# Substitutions in a minibinder against a DUF6968 family protein

The target is a DUF6968 family protein from Pseudomonadota.

Target sequence: MPSQIFAAERIWFAVAPDGTEHEVVVAIGPPTKAERGEWRSVASVGCLETATHSIAGIDSWQAIELAMRFSARRIGHFAEIGWRFYWERGGELATAQDLACVS

Starting binder sequence: SIMRLSKKEAKKALKKALKKMEKDELKEDSAYYSAYLLYSPNDDKWVLDIEELGPFITEEEHKENIKKVKEMIKKL

All structures and binding outcomes described here are computed predictions, not measurements.

## Y36→W and E51→Y

Relative to the starting design, Y36→W with E51→Y is predicted to bind better. In the binder's second strand, W36 keeps the tyrosine's contact with target H77, gives up E49 and R74, and reaches I81. In the third strand, Y51 trades a salt bridge to target R73 for a hydrogen bond to R74 and packing against both R73 and H77. More aromatic surface against this target helix may help, although the two contributions cannot be separated. This variant becomes the template, the design on which further substitutions are made.

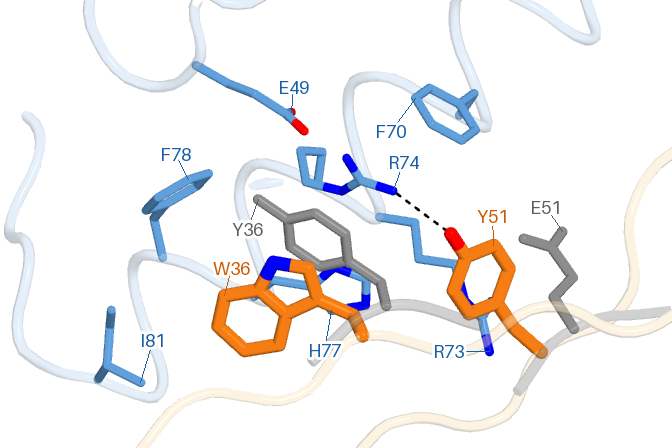
Y36→W and E51→Y near target R73, R74, H77 and I81, with old side chains gray, new ones orange and target residues blue. In every panel, a dashed line is a polar contact in that particular model; a bond that most other predictions lack is treated as absent in the text.

## Y51→W and E61→D

With Y51→W and E61→D, the modeled grip on the target neither tightens nor loosens. W51 loses the hydrogen bond to target R74 but still covers R73 and H77 and adds F70. D61, in the binder's second helix, preserves the salt bridge to target R40. Retaining a ring and a negative charge plausibly explains the tolerance. The template is unchanged.

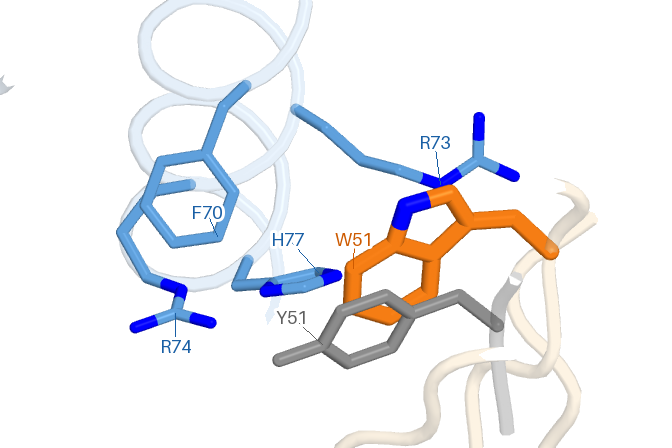
Y51→W beside target F70, R73, R74 and H77.

## V47→L and D49→N

The binder carrying V47→L and D49→N falls far short of the template in predicted binding. Both positions lie in the third strand, where V47 rests against target E80 and I81, and D49 forms a salt bridge with R73 and a hydrogen bond with H77. The variant cannot be placed reliably on the target, so its contacts are unknown. Added bulk, lost charge or both could be responsible.

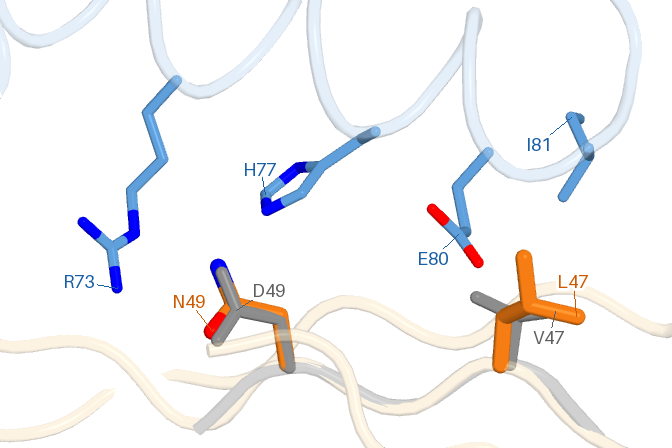
V47→L and D49→N overlaid on the template's pose, near target R73, H77, E80 and I81.

## D44→G and F56→M

For D44→G with F56→M, predicted binding improves. Binder position 44, in the third strand, makes no persistent target contact with either residue. In a binder loop, M56 keeps the phenylalanine's backbone hydrogen bond to target R36 and its packing against E38 and I58, but loses the backbone bond to R40 and contact with A56 and G57. These losses do not explain the gain, and neither substitution can be credited alone. Both are carried forward.

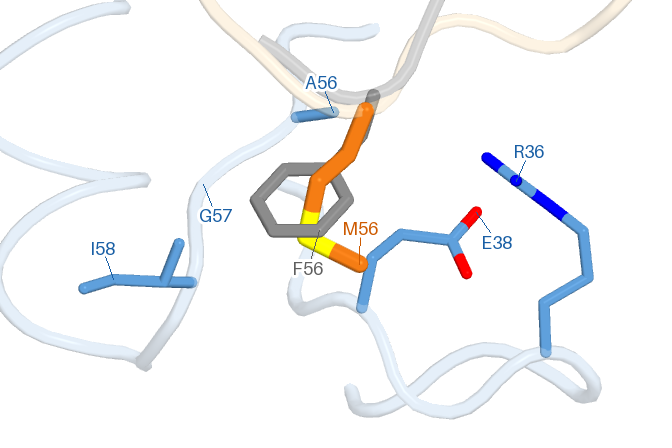
F56→M beside target R36, E38, A56, G57 and I58.

## L38→A

According to the structural model, L38→A greatly increases binding. This second-strand position touches target I81 both before and after the substitution, but its neighbors gain contacts: binder W36 reaches target F78, and binder S40 meets I81. Binder M56 loses contact with target I58. The leucine probably crowds the interface, whereas a single methyl group lets the strand settle against the target's hydrophobic side chains. A38 joins the template.

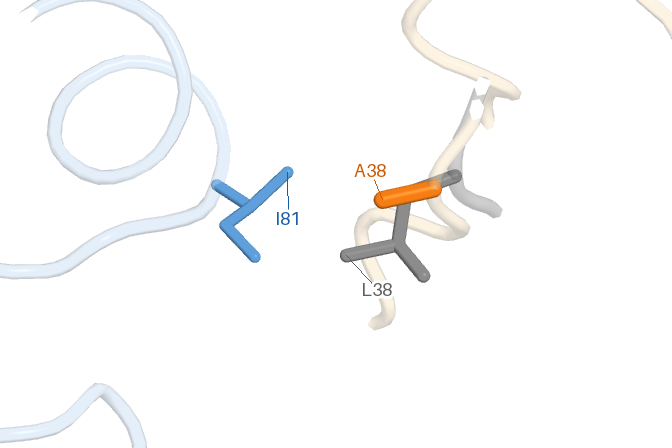
L38→A beside target I81.

## W36→M

Binding after W36→M is predicted to be much weaker. Methionine still touches target R74, H77 and F78 from the second strand, but does not reach I81 as tryptophan does. Binder S40 also loses I81, and binder D49 loses its hydrogen bond and packing with H77. A flexible chain appears to be a poor replacement for a flat ring that may brace the surrounding contacts. W36 is retained.

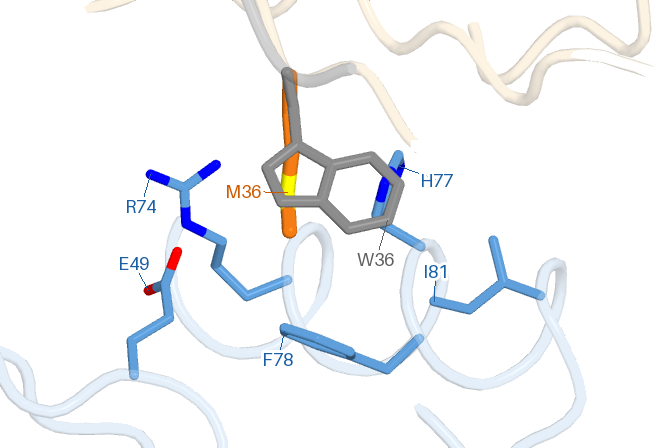
W36→M near target R74, H77, F78 and I81.

## S40→A and D49→N

Compared with the template, S40→A with D49→N is predicted to bind worse. A40, in the second strand, touches target I81 just as serine does. N49 maintains the hydrogen bond and packing with target H77 but, being neutral, forms no salt bridge with R73. That missing charge pair is the likelier cause, although an effect of A40 is not excluded.

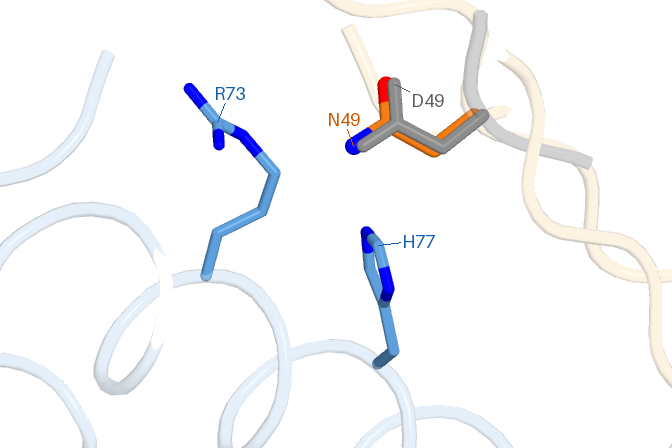
D49→N beside target R73 and H77.

## M56→V

The modeled grip of the M56→V variant loosens. Valine keeps contact with target E38 and adds A56 and G57, but the loop's backbone hydrogen bond to target R36 disappears, as does the packing of binder P55 against target L66. Branching next to the backbone may distort the loop, outweighing the added contacts.

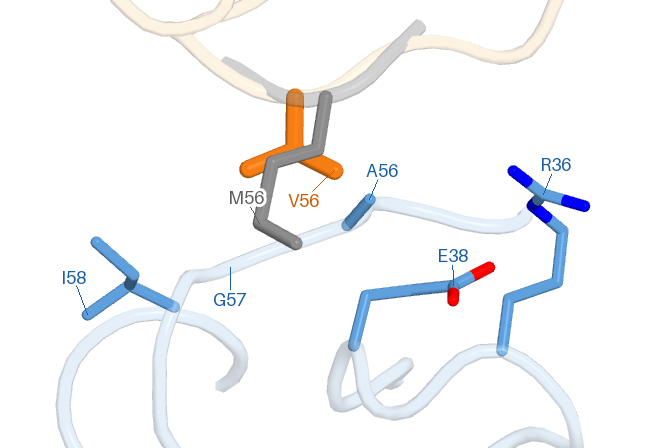
M56→V near target R36, E38, A56 and G57.

## Y51→Q

The binder carrying Y51→Q is expected to underperform the template. Glutamine touches and hydrogen-bonds to target R73, but lacks the tyrosine's packing against H77 and its bond to R74. Binder S40 and P55 also lose their contacts with target I81 and L66, respectively. A polar group alone seems unable to replace a ring spanning R73 and H77.

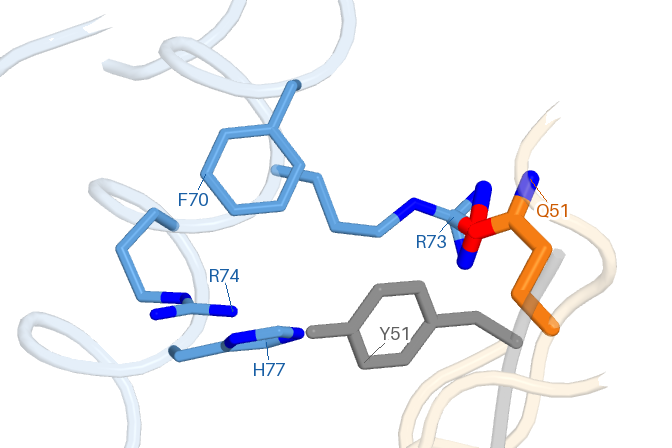
Y51→Q near target R73, R74 and H77.

## E61→I

With E61→I, predicted binding deteriorates. This helix position exchanges its salt bridge to target R40 for packing against A56, and the binder shifts on the target. Binder I57 picks up target G57 and I58, while binder M56 loses its backbone bond to R36. The charge pair may help hold this end of the interface in register.

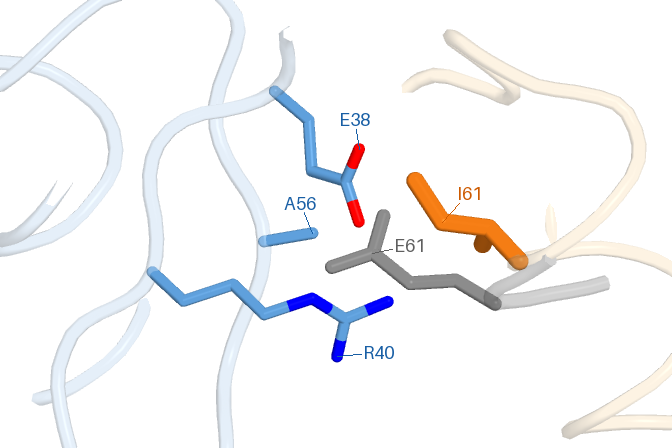
E61→I near target E38, R40 and A56, with the template overlaid on the variant's pose.

## L53→F and M56→L

In the model, L53→F with M56→L leaves binding essentially unaffected. Both lie in the binder loop. F53 reaches target I55 and F70, where leucine has no lasting contact. L56 preserves the backbone bond to target R36 and contact with E38, and adds G57 and I58. Leucine, which branches farther from the backbone than valine, appears compatible with the loop, but the extra packing brings no evident benefit. The template is kept.

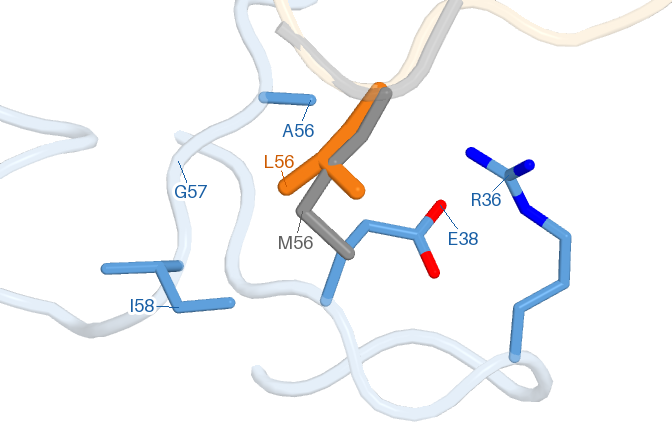
M56→L near target R36, E38, G57 and I58.

## E61→N

Predicted binding after E61→N is weaker. Asparagine reduces the salt bridge with target R40 to a hydrogen bond, and binder P55, M56 and T58 lose interactions with target L66 or R36. Because the similarly sized aspartate is tolerated alongside Y51→W, charge probably matters more than length here.

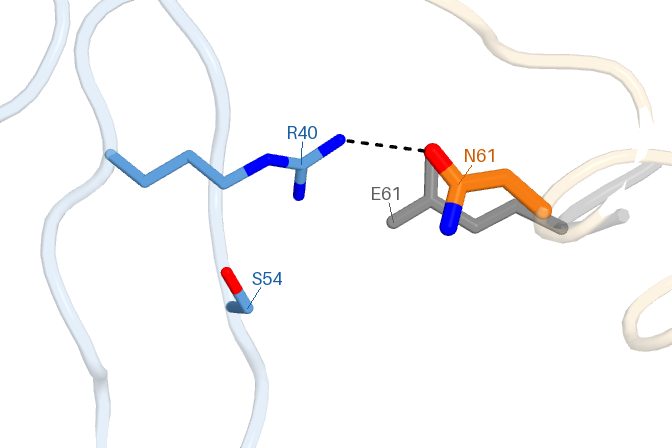
E61→N beside target R40 and S54.

## W36→F and L53→V

Against the template, W36→F with L53→V is predicted to be roughly equivalent. F36 retains target R74 and H77 but not F78 or I81, and loop position 53 remains without a persistent contact. Binder Y51 loses its hydrogen bond to R74, suggesting that this bond is dispensable. Since methionine at position 36 touches more target residues yet fares much worse, aromatic shape may matter more than reach. Neither substitution is adopted.

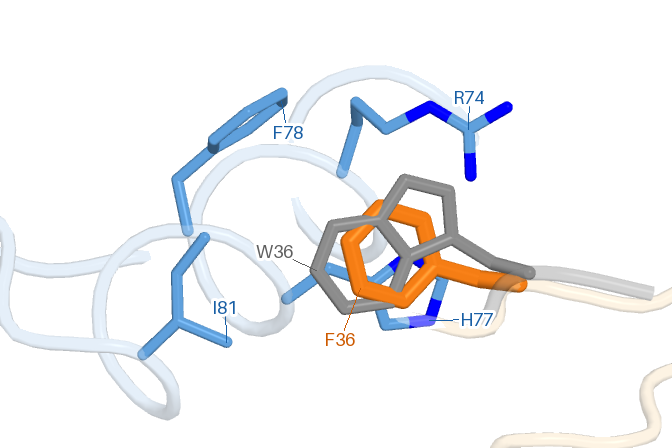
W36→F near target R74, H77, F78 and I81.

## S40→N and D49→R

With S40→N and D49→R, the predicted grip loosens sharply. No dependable bound arrangement emerges. In the template, binder S40 touches target I81 and binder D49 pairs with target R73. Arginine would set like charges together, and asparagine could crowd I81, but the individual effects are unresolved.

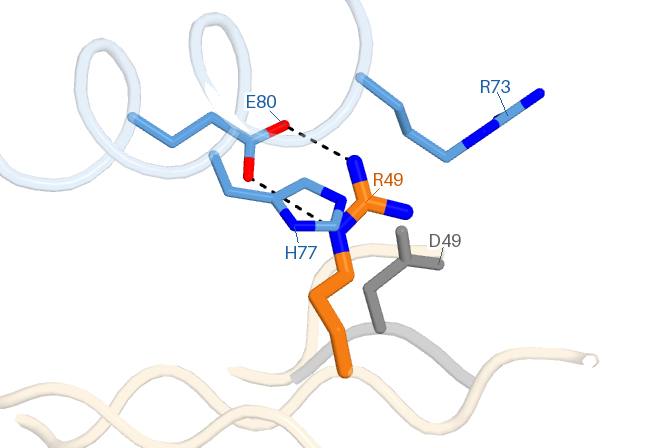
D49→R near target R73, H77 and E80.

## P55→L and E61→F

The binder carrying P55→L and E61→F is predicted to bind far less well than the template. Loop residue L55 contacts target Q62 instead of L66, while F61 only grazes R40 and A56 and cannot form the salt bridge. Binder M56 and T58 both lose their hold on target R36. Removing proline's rigidity may compound the loss of charge.

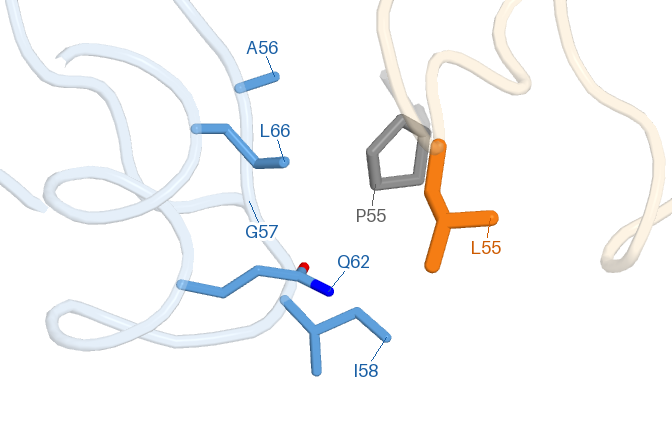
P55→L near target Q62 and L66.

## D49→N and Y51→F

For D49→N with Y51→F, predicted binding deteriorates severely. The model cannot position this variant with confidence. The substitutions remove the charge that pairs with target R73 and the hydroxyl available to bond with R74. Although the R74 bond seems dispensable in other variants, losing both from the third strand may be too costly.

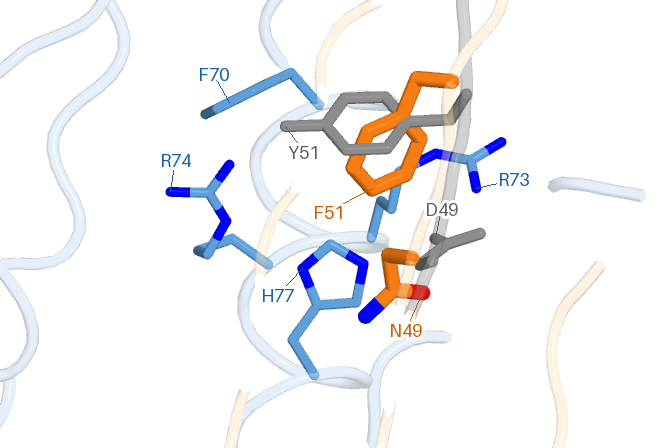
D49→N and Y51→F overlaid on the template's pose, near target R73, R74 and H77.

## Y51→I and M56→V

The model indicates that Y51→I with M56→V greatly decreases binding. I51 still touches target R73 and H77, but has no ring and cannot bond to R74. V56 lacks the backbone bond to target R36 and only brushes E38, A56 and I58. The predicted loss exceeds that for M56→V alone, suggesting that hydrophobicity is not sufficient at position 51.

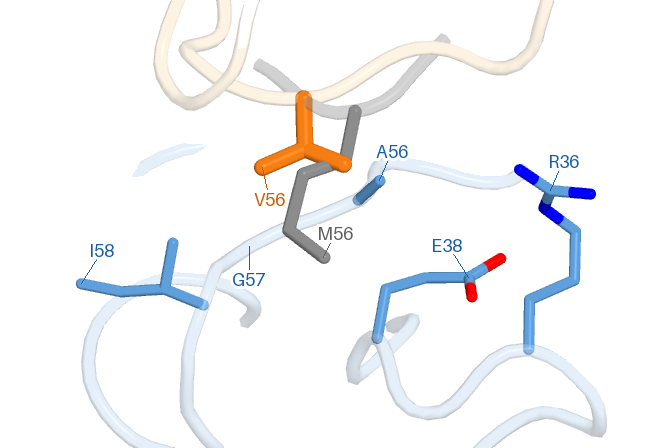
M56→V near target R36, E38, A56 and I58.

## A38→Y and M56→D

Binding after A38→Y and M56→D is expected to be much weaker. The variant's placement is too uncertain to assign contacts. Tyrosine would add bulk against target I81, where even leucine seems too large, and aspartate would put a negative charge beside target E38. Either could be disruptive.

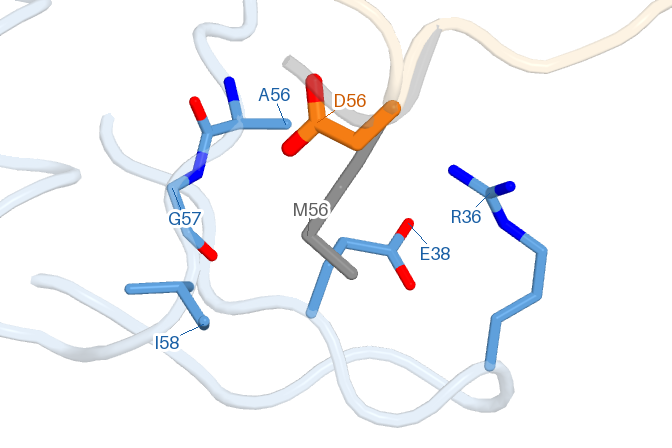
M56→D overlaid on the template's pose, near target R36, E38 and I58.

## A38→W and P55→F

Relative to the template, A38→W with P55→F is predicted to bind far worse. W38 touches target E80 as well as I81. F55 keeps L66, adds Q62 and forms a backbone hydrogen bond with target A56. However, binder W36 loses target R74 and F78, and binder S40 loses I81. The large ring at position 38 may prop the strand away from the target helix, although F55 could also contribute.

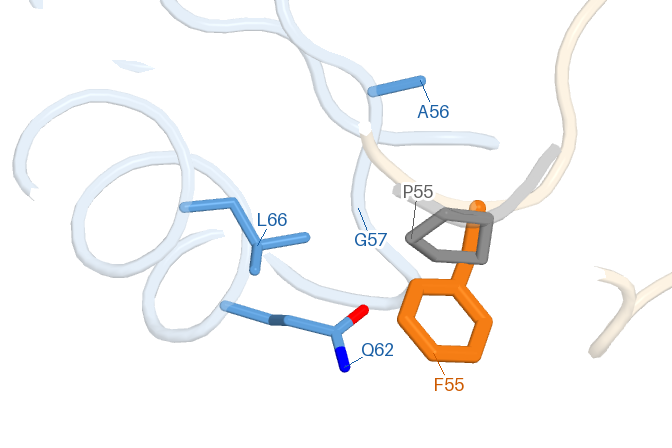
P55→F near target A56, Q62 and L66.

## Final design and target preferences

The best design carries Y36→W, L38→A, D44→G, E51→Y and F56→M. It has a confidently modeled interface and is predicted to bind far better than the starting design.

Final binder sequence: SIMRLSKKEAKKALKKALKKMEKDELKEDSAYYSAWLAYSPNDGKWVLDIYELGPMITEEEHKENIKKVKEMIKKL

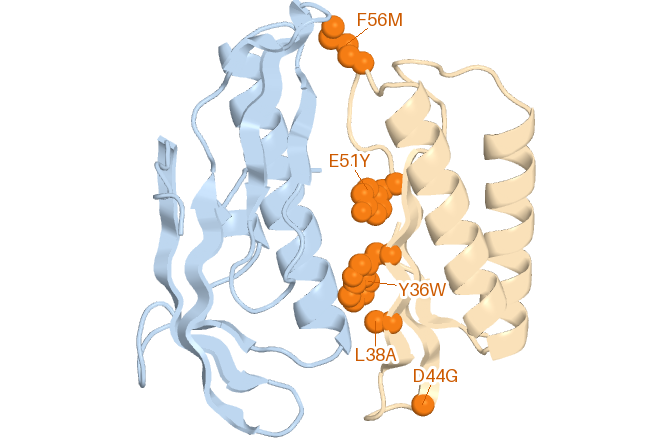
The final complex, with the target pale blue, the binder pale orange and side chains that differ from the start as orange spheres.

The predictions favor binder strands lying close against the target helix that bears R73, R74, H77, F78 and I81. Binder positions 36 and 51 suit aromatic rings, with tryptophan or phenylalanine at 36 and tyrosine or tryptophan at 51. Position 38, facing target I81, favors a residue as small as alanine. Binder S40 and V47 also touch I81, while binder I2 and R4, which are not varied, engage target H77 and E80.

Acidic residues are favored at binder position 61, opposite target R40, and probably at 49, opposite R73, although D49 is never changed alone. The binder loop does well with proline at 55 and with methionine or leucine at 56, which preserve the backbone bond to target R36.

The predictions argue against bulk at binder position 38, nonaromatic residues at 36 or 51, valine at 56, and loss of the negative charge at 49 or 61.